# Nanobody design against a Tsukamurella DUF222 protein

A lone tryptophan lies among the aliphatic and polar side chains of a largely helical site on the DUF222 domain-containing protein from Tsukamurella. This site was the target of a nanobody that was edited stepwise. Every structure and binding outcome described here was computed, with no experimental measurement.

Target sequence (possibly one domain of the protein): MEEDGGVGEDRPPDGGVVDLLCSMERQRCRTVFEQYRLAVELLRQRVCERVAAGLPQERWQQGVAAEVGLALRMSQHAAARLLARGVELEKNLPHTRTRLREGDLSPEAIPVIVGGLAHL

Starting nanobody: EVQLVESGGGLVQTGGSLRLSCTASGSILLFFWMGWYRQVPGTQYELVAGINVFGITNYEDSVKGRFTISRDNAKNTLYLQMNSLKPEDTGMYYCAGLEFSSDSLSWGQGTQVTVSS

Predicted complex (target, then binder):
């Protein structure tokens, strides 16, 4: 018995509309995960640059929320919340972060989970 | 916007310990950096300890090894554990925070720490 090489699991199934909806939702979850990851990566890069330049701590985060907001077409305040959630996911919520990446958790649950942690 | 309220100050003998708390009225997660400043009457504010979201800390030289700063996001609180206190640690202690979206510090009202000989 010969086995063919695997085809990527990211392809839409041959199926009904429900399977396509599931596929699209999983892709949306992965995209939101990447937005958190990349926003935090940008923050880390700017902080490293400013530390290396000898800037005082009150300048390390300067402008990052605005950069994220412009890139994602959201307000600076919304971008600040996204950054805060991204850091929390990475630092304290690794299982939640993995579930989001794998499409096992709705992106809308992230503000609730992170907010609940802050108010426990 | 977000208000910061300090507590835990008081009178303590040399060599004693105190833990200061700073509770935020909103989410502490919005602060990129938080820290403790102190002021001896008639002097400028000086940074005692700071911590950012990545856990990178900074301490004034005179408190290194004696003071520990920490964040508890679940309790929405910043702490300063002060051990081996000395009379020169006497002063008004202020919590401060720098939000991701702000260019300036938010300040608390302060809590008095007095270390007697």
């Amino acid at each position: 018995m010969e086995e063919d090489g695997g085809v990527g699991e990211d392809r839409p199934p041959d199926g009904g509309v429900v399977d396509l909806l599931c596929s699209m939702e999983r892709q949306r979850c992965r995209t939101v995960f990447e937005q958190y990851r990349l926003a935090v990566e940008l923050l880390r890069q700017r902080v490293c640059e400013r530390v290396a330049a000898g800037l005082p701590q009150e300048r390390w985060q300067q402008g990052v929320a605005a950069e994220v907001g412009l890139a994602l077409r959201m307000s600076q305040h919304a971008a600040a919340r996204l950054l805060a959630r991204g850091v929390e996911l990475e630092k304290n919520l690794p299982h939640t972060r993995t579930r989001l990446r794998e499409g096992d958790l709705s992106p809308e649950a992230i503000p609730v989970i992170v907010g609940g942690l802050a108010h426990l | 916007e977000v208000q910061l309220v300090e507590s835990g100050g008081g009178l303590v003998q040399t060599g004693g310990s105190l833990r200061l708390s700073c509770t935020a009225s909103g989410s502490i997660l919005l602060f990129f950096w938080m820290g403790w400043y102190r002021q001896v009457p008639g002097t400028q504010y000086e940074l005692v300890a700071g911590i950012n979201v990545f856990g990178i800390t900074n301490y004034e030289d005179s408190v290194k090894g004696r003071f520990t700063i920490s964040r508890d996001n679940a309790k929405n609180t910043l702490y300063l554990q002060m051990n081996s206190l000395k009379p020169e640690d006497t002063g008004m202690y202020y919590c401060a925070g720098l939000e991701f979206s702000s260019d300036s510090l938010s300040w608390g009202q302060g809590t008095q720490v007095t270390v007697s000989s």

Residues were numbered sequentially along each chain, without an antibody numbering scheme. Each design was made from, and compared with, the best design so far.

## 1. Phe100Leu

The nanobody's Phe100, in CDR3, lay against target Leu43, Ala80, Leu83 and Ala84. With Phe100Leu, computed binding went up, and the edit was kept. The leucine touched target Gln61 and Ala65 and made a backbone hydrogen bond to Gln76. Nanobody Phe32 left target Val47 and Trp60 for Leu83 and Ala84, so the gain may have come from wider repacking.

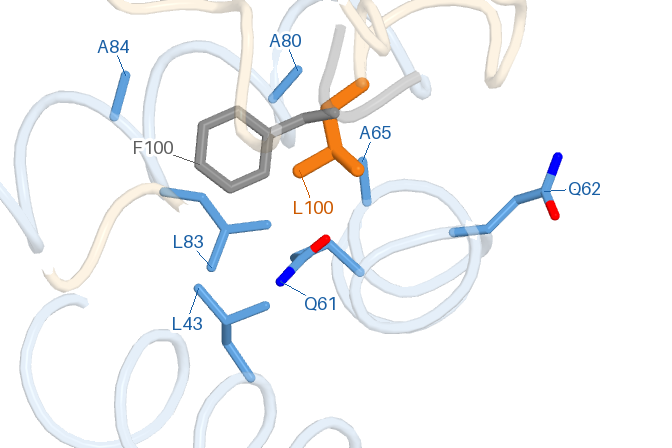
Phe100Leu near target Leu43, Gln61, Ala65 and Ala80, with the old side chain gray, the new one orange and target residues blue. These views use one predicted model apiece and draw its polar contacts as dashes; only those that persist from model to model count as bonds in the text.

## 2. Gly50Ser + Val53Ala + Ser101Asp

In CDR2, Gly50 grazed target Gln57, while Val53 touched Val87 and made a backbone hydrogen bond to Lys91. Ser101 in CDR3 rested on target His77, its backbone bonded to Gln76. The combination was expected to hurt greatly and was dropped. No reliable pose emerged, and no single edit could be blamed.

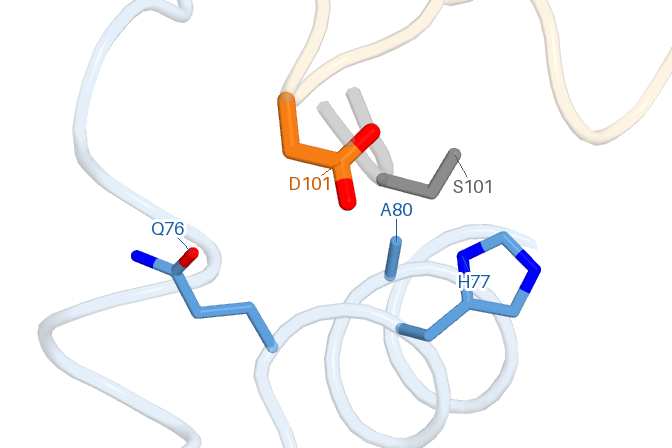
Ser101Asp beside target Gln76, His77 and Ala80.

## 3. Leu98Ala + Ser101Ala + Ser102Glu

Within CDR3, Leu98 touched target Gln61 and Gln62, Ser101 met Gln76 and His77, and Ser102 only brushed Gln76. Computed binding went up, and all three edits were carried forward.

Ala98 lay against target Glu58, Ala101 preserved the serine's contacts, and Glu102 hydrogen-bonded to His77 and, through its backbone, to Gln61. Nanobody Phe32 returned to target Val47 and Trp60, and framework Tyr37 gained a hydrogen bond to Glu58. The loop may have seated better as a whole, though no edit was isolated.

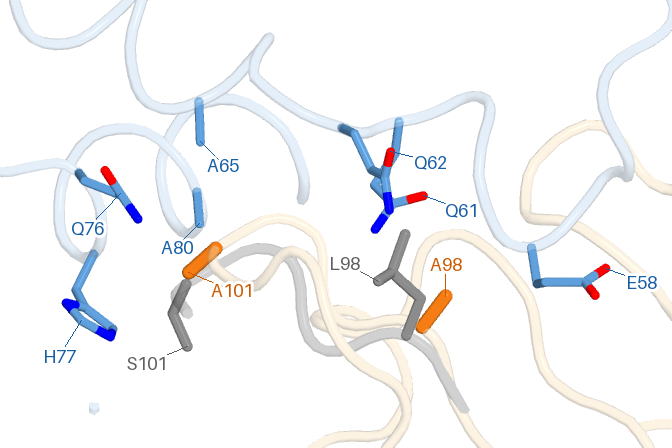
Ser101Ala and Leu98Ala near target Glu58, Gln61, Gln76 and His77.

## 4. Leu100Arg

Leu100 now rested on target Ala80, Leu83 and Ala84. Changing it to arginine sent computed binding sharply down, and the design was rejected. The complex could not be modelled with confidence, plausibly because a charged group is costly to bury against nonpolar side chains.

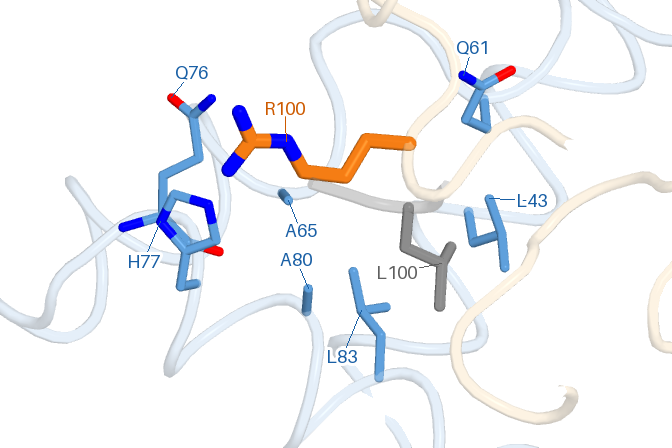
Leu100Arg laid onto the earlier pose, near target Leu43, Ala80 and Leu83.

## 5. Phe54Leu

Phe54 in CDR2 lay against target Leu43 and Arg44. Phe54Leu was expected to hurt badly and was discarded. The leucine touched target Val47 instead. Hydrophobicity alone seemed insufficient here, perhaps because a flat ring can cover both a leucine and the long side chain of an arginine.

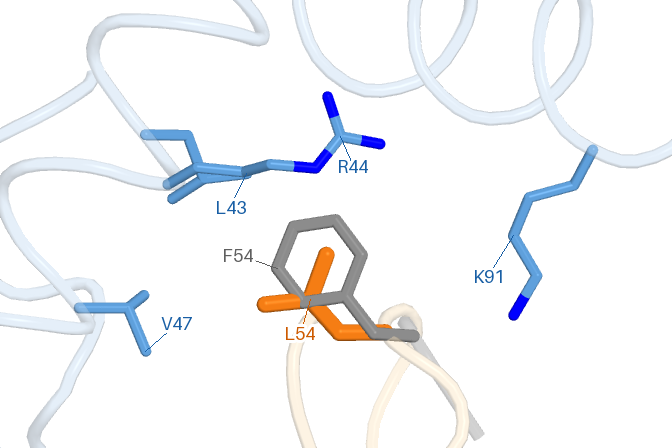
Phe54Leu among target Leu43, Arg44 and Val47.

## 6. Leu100Val

This edit shortened the side chain facing target Ala80, Leu83 and Ala84. Computed binding went down, so leucine stayed. Valine retained only Ala80 and probably lacked the reach to fill the patch. New CDR1 contacts with target Ala118 and Leu120 did not compensate.

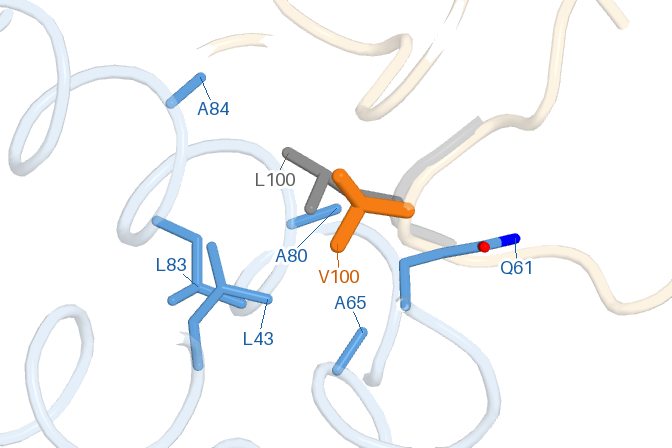
Leu100Val near target Ala80, Leu83 and Ala84.

## 7. Asp103Ile

Asp103 in CDR3 touched target Gln62 and hydrogen-bonded to it through the backbone. Isoleucine brought a large fall in computed binding and was not kept. No dependable pose was found. A branched, nonpolar residue may have suited this polar spot poorly or disturbed the loop's shape.

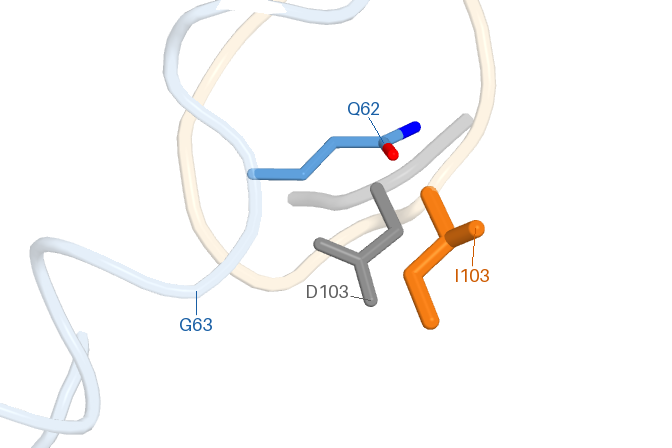
Asp103Ile laid onto the earlier pose, beside target Gln62 and Gly63.

## 8. Ala101Leu

Ala101 sat against target His77, with a backbone hydrogen bond to Gln76. Enlarging it to leucine was expected to hurt severely, and alanine remained. The variant had no convincing placement, which suggested little spare room beside this helix.

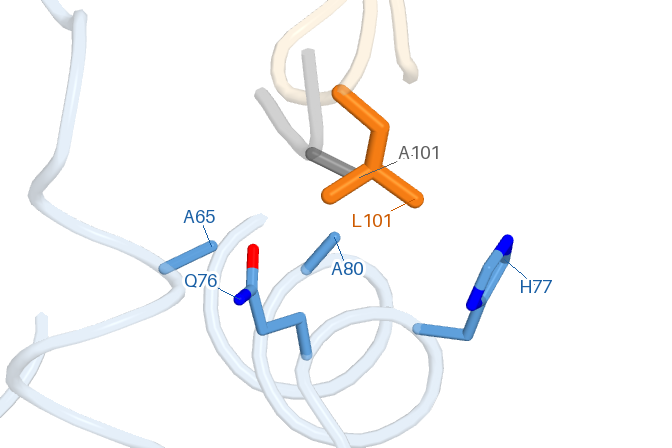
Ala101Leu near target Gln76, His77 and Ala80.

## 9. Leu100Met + Ala101His + Leu105Arg

In CDR3, Leu100 covered target Ala80, Leu83 and Ala84, Ala101 met Gln76 and His77, and Leu105 touched Glu58. Computed binding went down, and the set was abandoned.

Met100 gained target Leu43 but lost Ala84, and Arg105 formed a salt bridge with Glu58. His101 still touched His77 but lost the bond to Gln76, while nanobody Glu102 lost its bonds to Gln61 and His77. These losses may have outweighed the new charge pair.

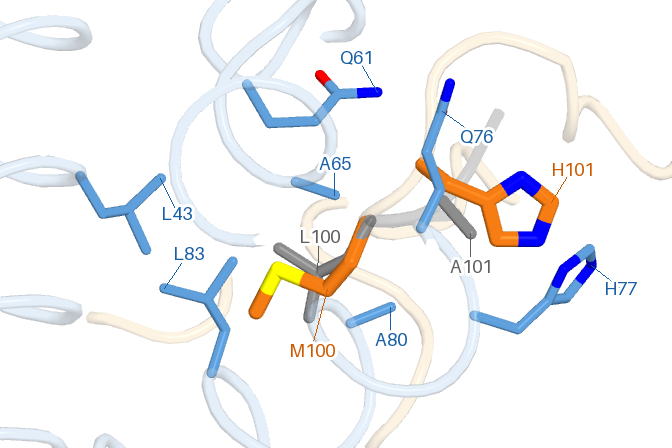
Leu100Met and Ala101His near target Leu43, Gln76, His77 and Leu83.

## 10. Phe54Gln

Glutamine replaced the ring that rested on target Leu43 and Arg44. The edit was expected to hurt greatly and was rejected. No trustworthy pose was obtained; a flexible amide probably could not supply the ring's broad nonpolar face.

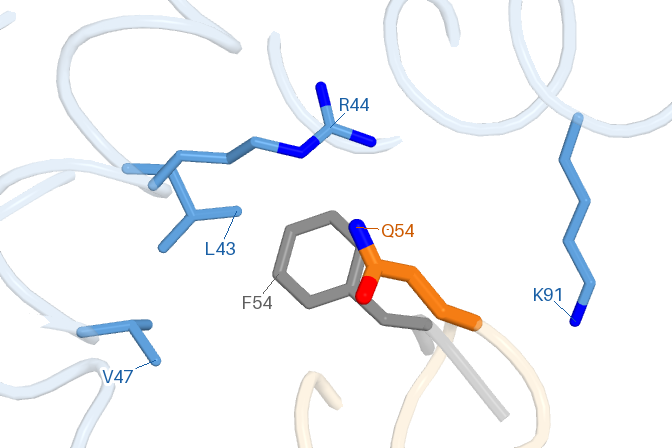
Phe54Gln laid onto the earlier pose, near target Leu43, Arg44 and Val47.

## 11. Phe54Asn

The same ring, against target Leu43 and Arg44, was next exchanged for asparagine. Computed binding dropped steeply, and phenylalanine was retained. The placement was again uncertain, consistent with a need for a large, flat side chain.

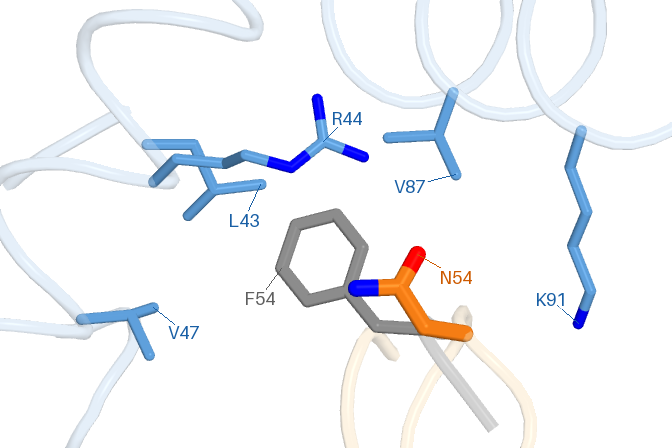
Phe54Asn laid onto the earlier pose, near target Leu43, Arg44 and Val47.

## 12. Leu100Phe

This edit restored the original residue where leucine touched target Ala80, Leu83 and Ala84. Computed binding went up, making this the best design so far. The ring kept those contacts and added Leu43, apparently filling the patch more completely. Since the opposite edit had been expected to help in design 1, the preference evidently depended on the neighbouring CDR3 residues changed in design 3.

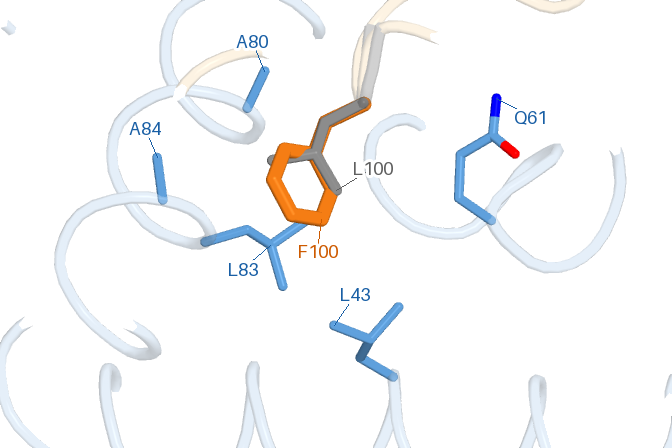
Leu100Phe among target Leu43, Ala80, Leu83 and Ala84.

## 13. Leu30Glu + Phe32Tyr + Thr57Glu

In CDR1, Leu30 lay on target Arg81, and Phe32 touched Leu43, Val47, Trp60 and Gln61. Thr57 in CDR2 skimmed target Gln57. Together the edits were expected to hurt heavily, and none was kept. Tyr32 preserved the ring's contacts, but neither glutamate held a stable contact. Lost packing on Arg81 or a buried tyrosine hydroxyl could have contributed, but the effects were not separable.

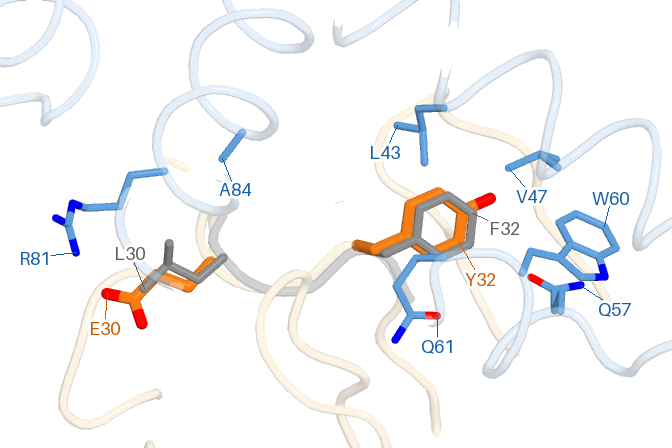
Phe32Tyr and Leu30Glu near target Leu43, Val47, Trp60 and Arg81.

## 14. Val53Leu

Val53 touched target Val87, its backbone bonded to Lys91. With leucine, computed binding went down, so valine stayed. Leu53 only grazed Ala84, Val87 and Lys91, and the hydrogen bond disappeared. The longer, differently branched side chain may have displaced CDR2 from the helix.

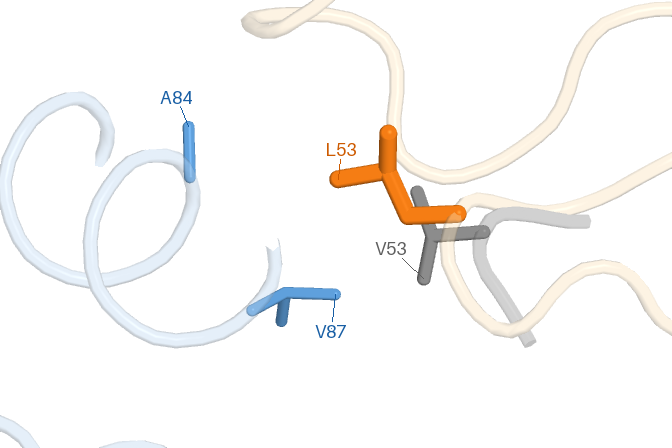
Val53Leu beside target Ala84 and Val87.

## 15. Ile51Thr + Glu99Pro + Leu105Phe

Ile51 in CDR2 brushed target Gln57; in CDR3, Glu99 made a backbone hydrogen bond to Gln61 and Leu105 touched Glu58. Computed binding was essentially unchanged, and the edits were not adopted. Each replacement kept its predecessor's contact, suggesting tolerance at these positions. Nearby, nanobody Glu102 gained bonds to target Gly63 and Gln76, perhaps offsetting contacts lost along CDR3.

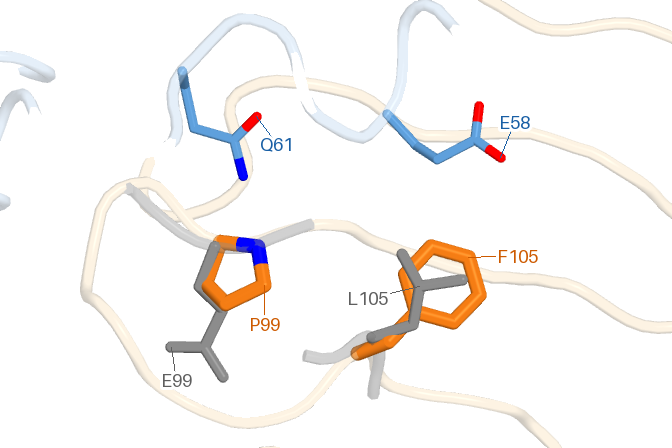
Glu99Pro and Leu105Phe beside target Glu58 and Gln61.

## 16. Ile51Thr + Val53Ile + Phe54Gly

In CDR2, Ile51 grazed target Gln57, Val53 met Val87 and Lys91, and Phe54 covered Leu43 and Arg44. This design was expected to hurt greatly and was set aside. Thr51 and Ile53 kept the earlier contacts, whereas Gly54 merely brushed Lys91. Given the single edits at position 54, removal of the ring was the likeliest cause.

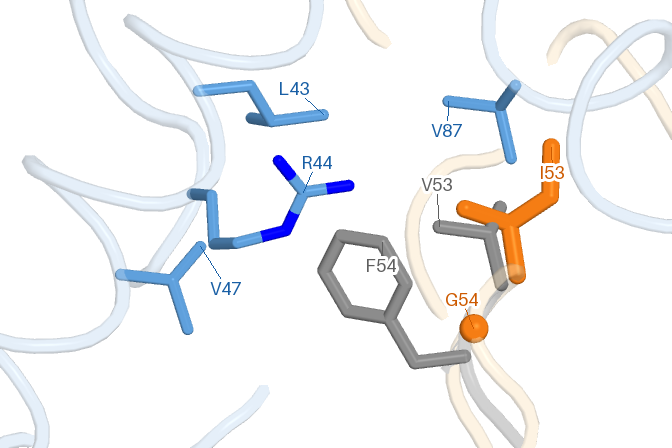
Val53Ile and Phe54Gly near target Leu43, Arg44, Val47 and Val87.

## The resulting nanobody

Design 12 was the best overall. It differed from the start by Leu98Ala + Ser101Ala + Ser102Glu, with a confidently modelled interface and far better computed binding.

Final sequence: EVQLVESGGGLVQTGGSLRLSCTASGSILLFFWMGWYRQVPGTQYELVAGINVFGITNYEDSVKGRFTISRDNAKNTLYLQMNSLKPEDTGMYYCAGAEFAEDSLSWGQGTQVTVSS

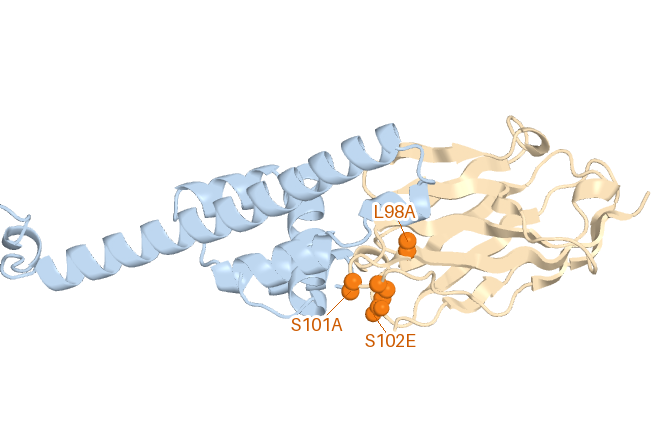
The final complex, with the target pale blue, the nanobody pale orange and side chains differing from the start as orange spheres.

The predictions favored a core of phenylalanines around target Leu43. Nanobody Phe54 also covered Arg44, and every replacement was expected to hurt greatly. Phe100 spanned Ala80, Leu83 and Ala84, and outperformed leucine once its neighbours had changed. Phe32 reached Val47, Trp60 and Gln61, although it was never edited alone.

Around this core, the predictions favored a compact valine at nanobody position 53, a small residue at 101 and aspartate over isoleucine at 103, with Ala98 and Glu102 supported only as part of their combination. These choices preserved CDR3 backbone hydrogen bonds to target Gln61, Gln62 and Gln76. The changes to avoid were loss of the ring at 54, arginine or a short side chain at 100, and leucine at 53 or 101.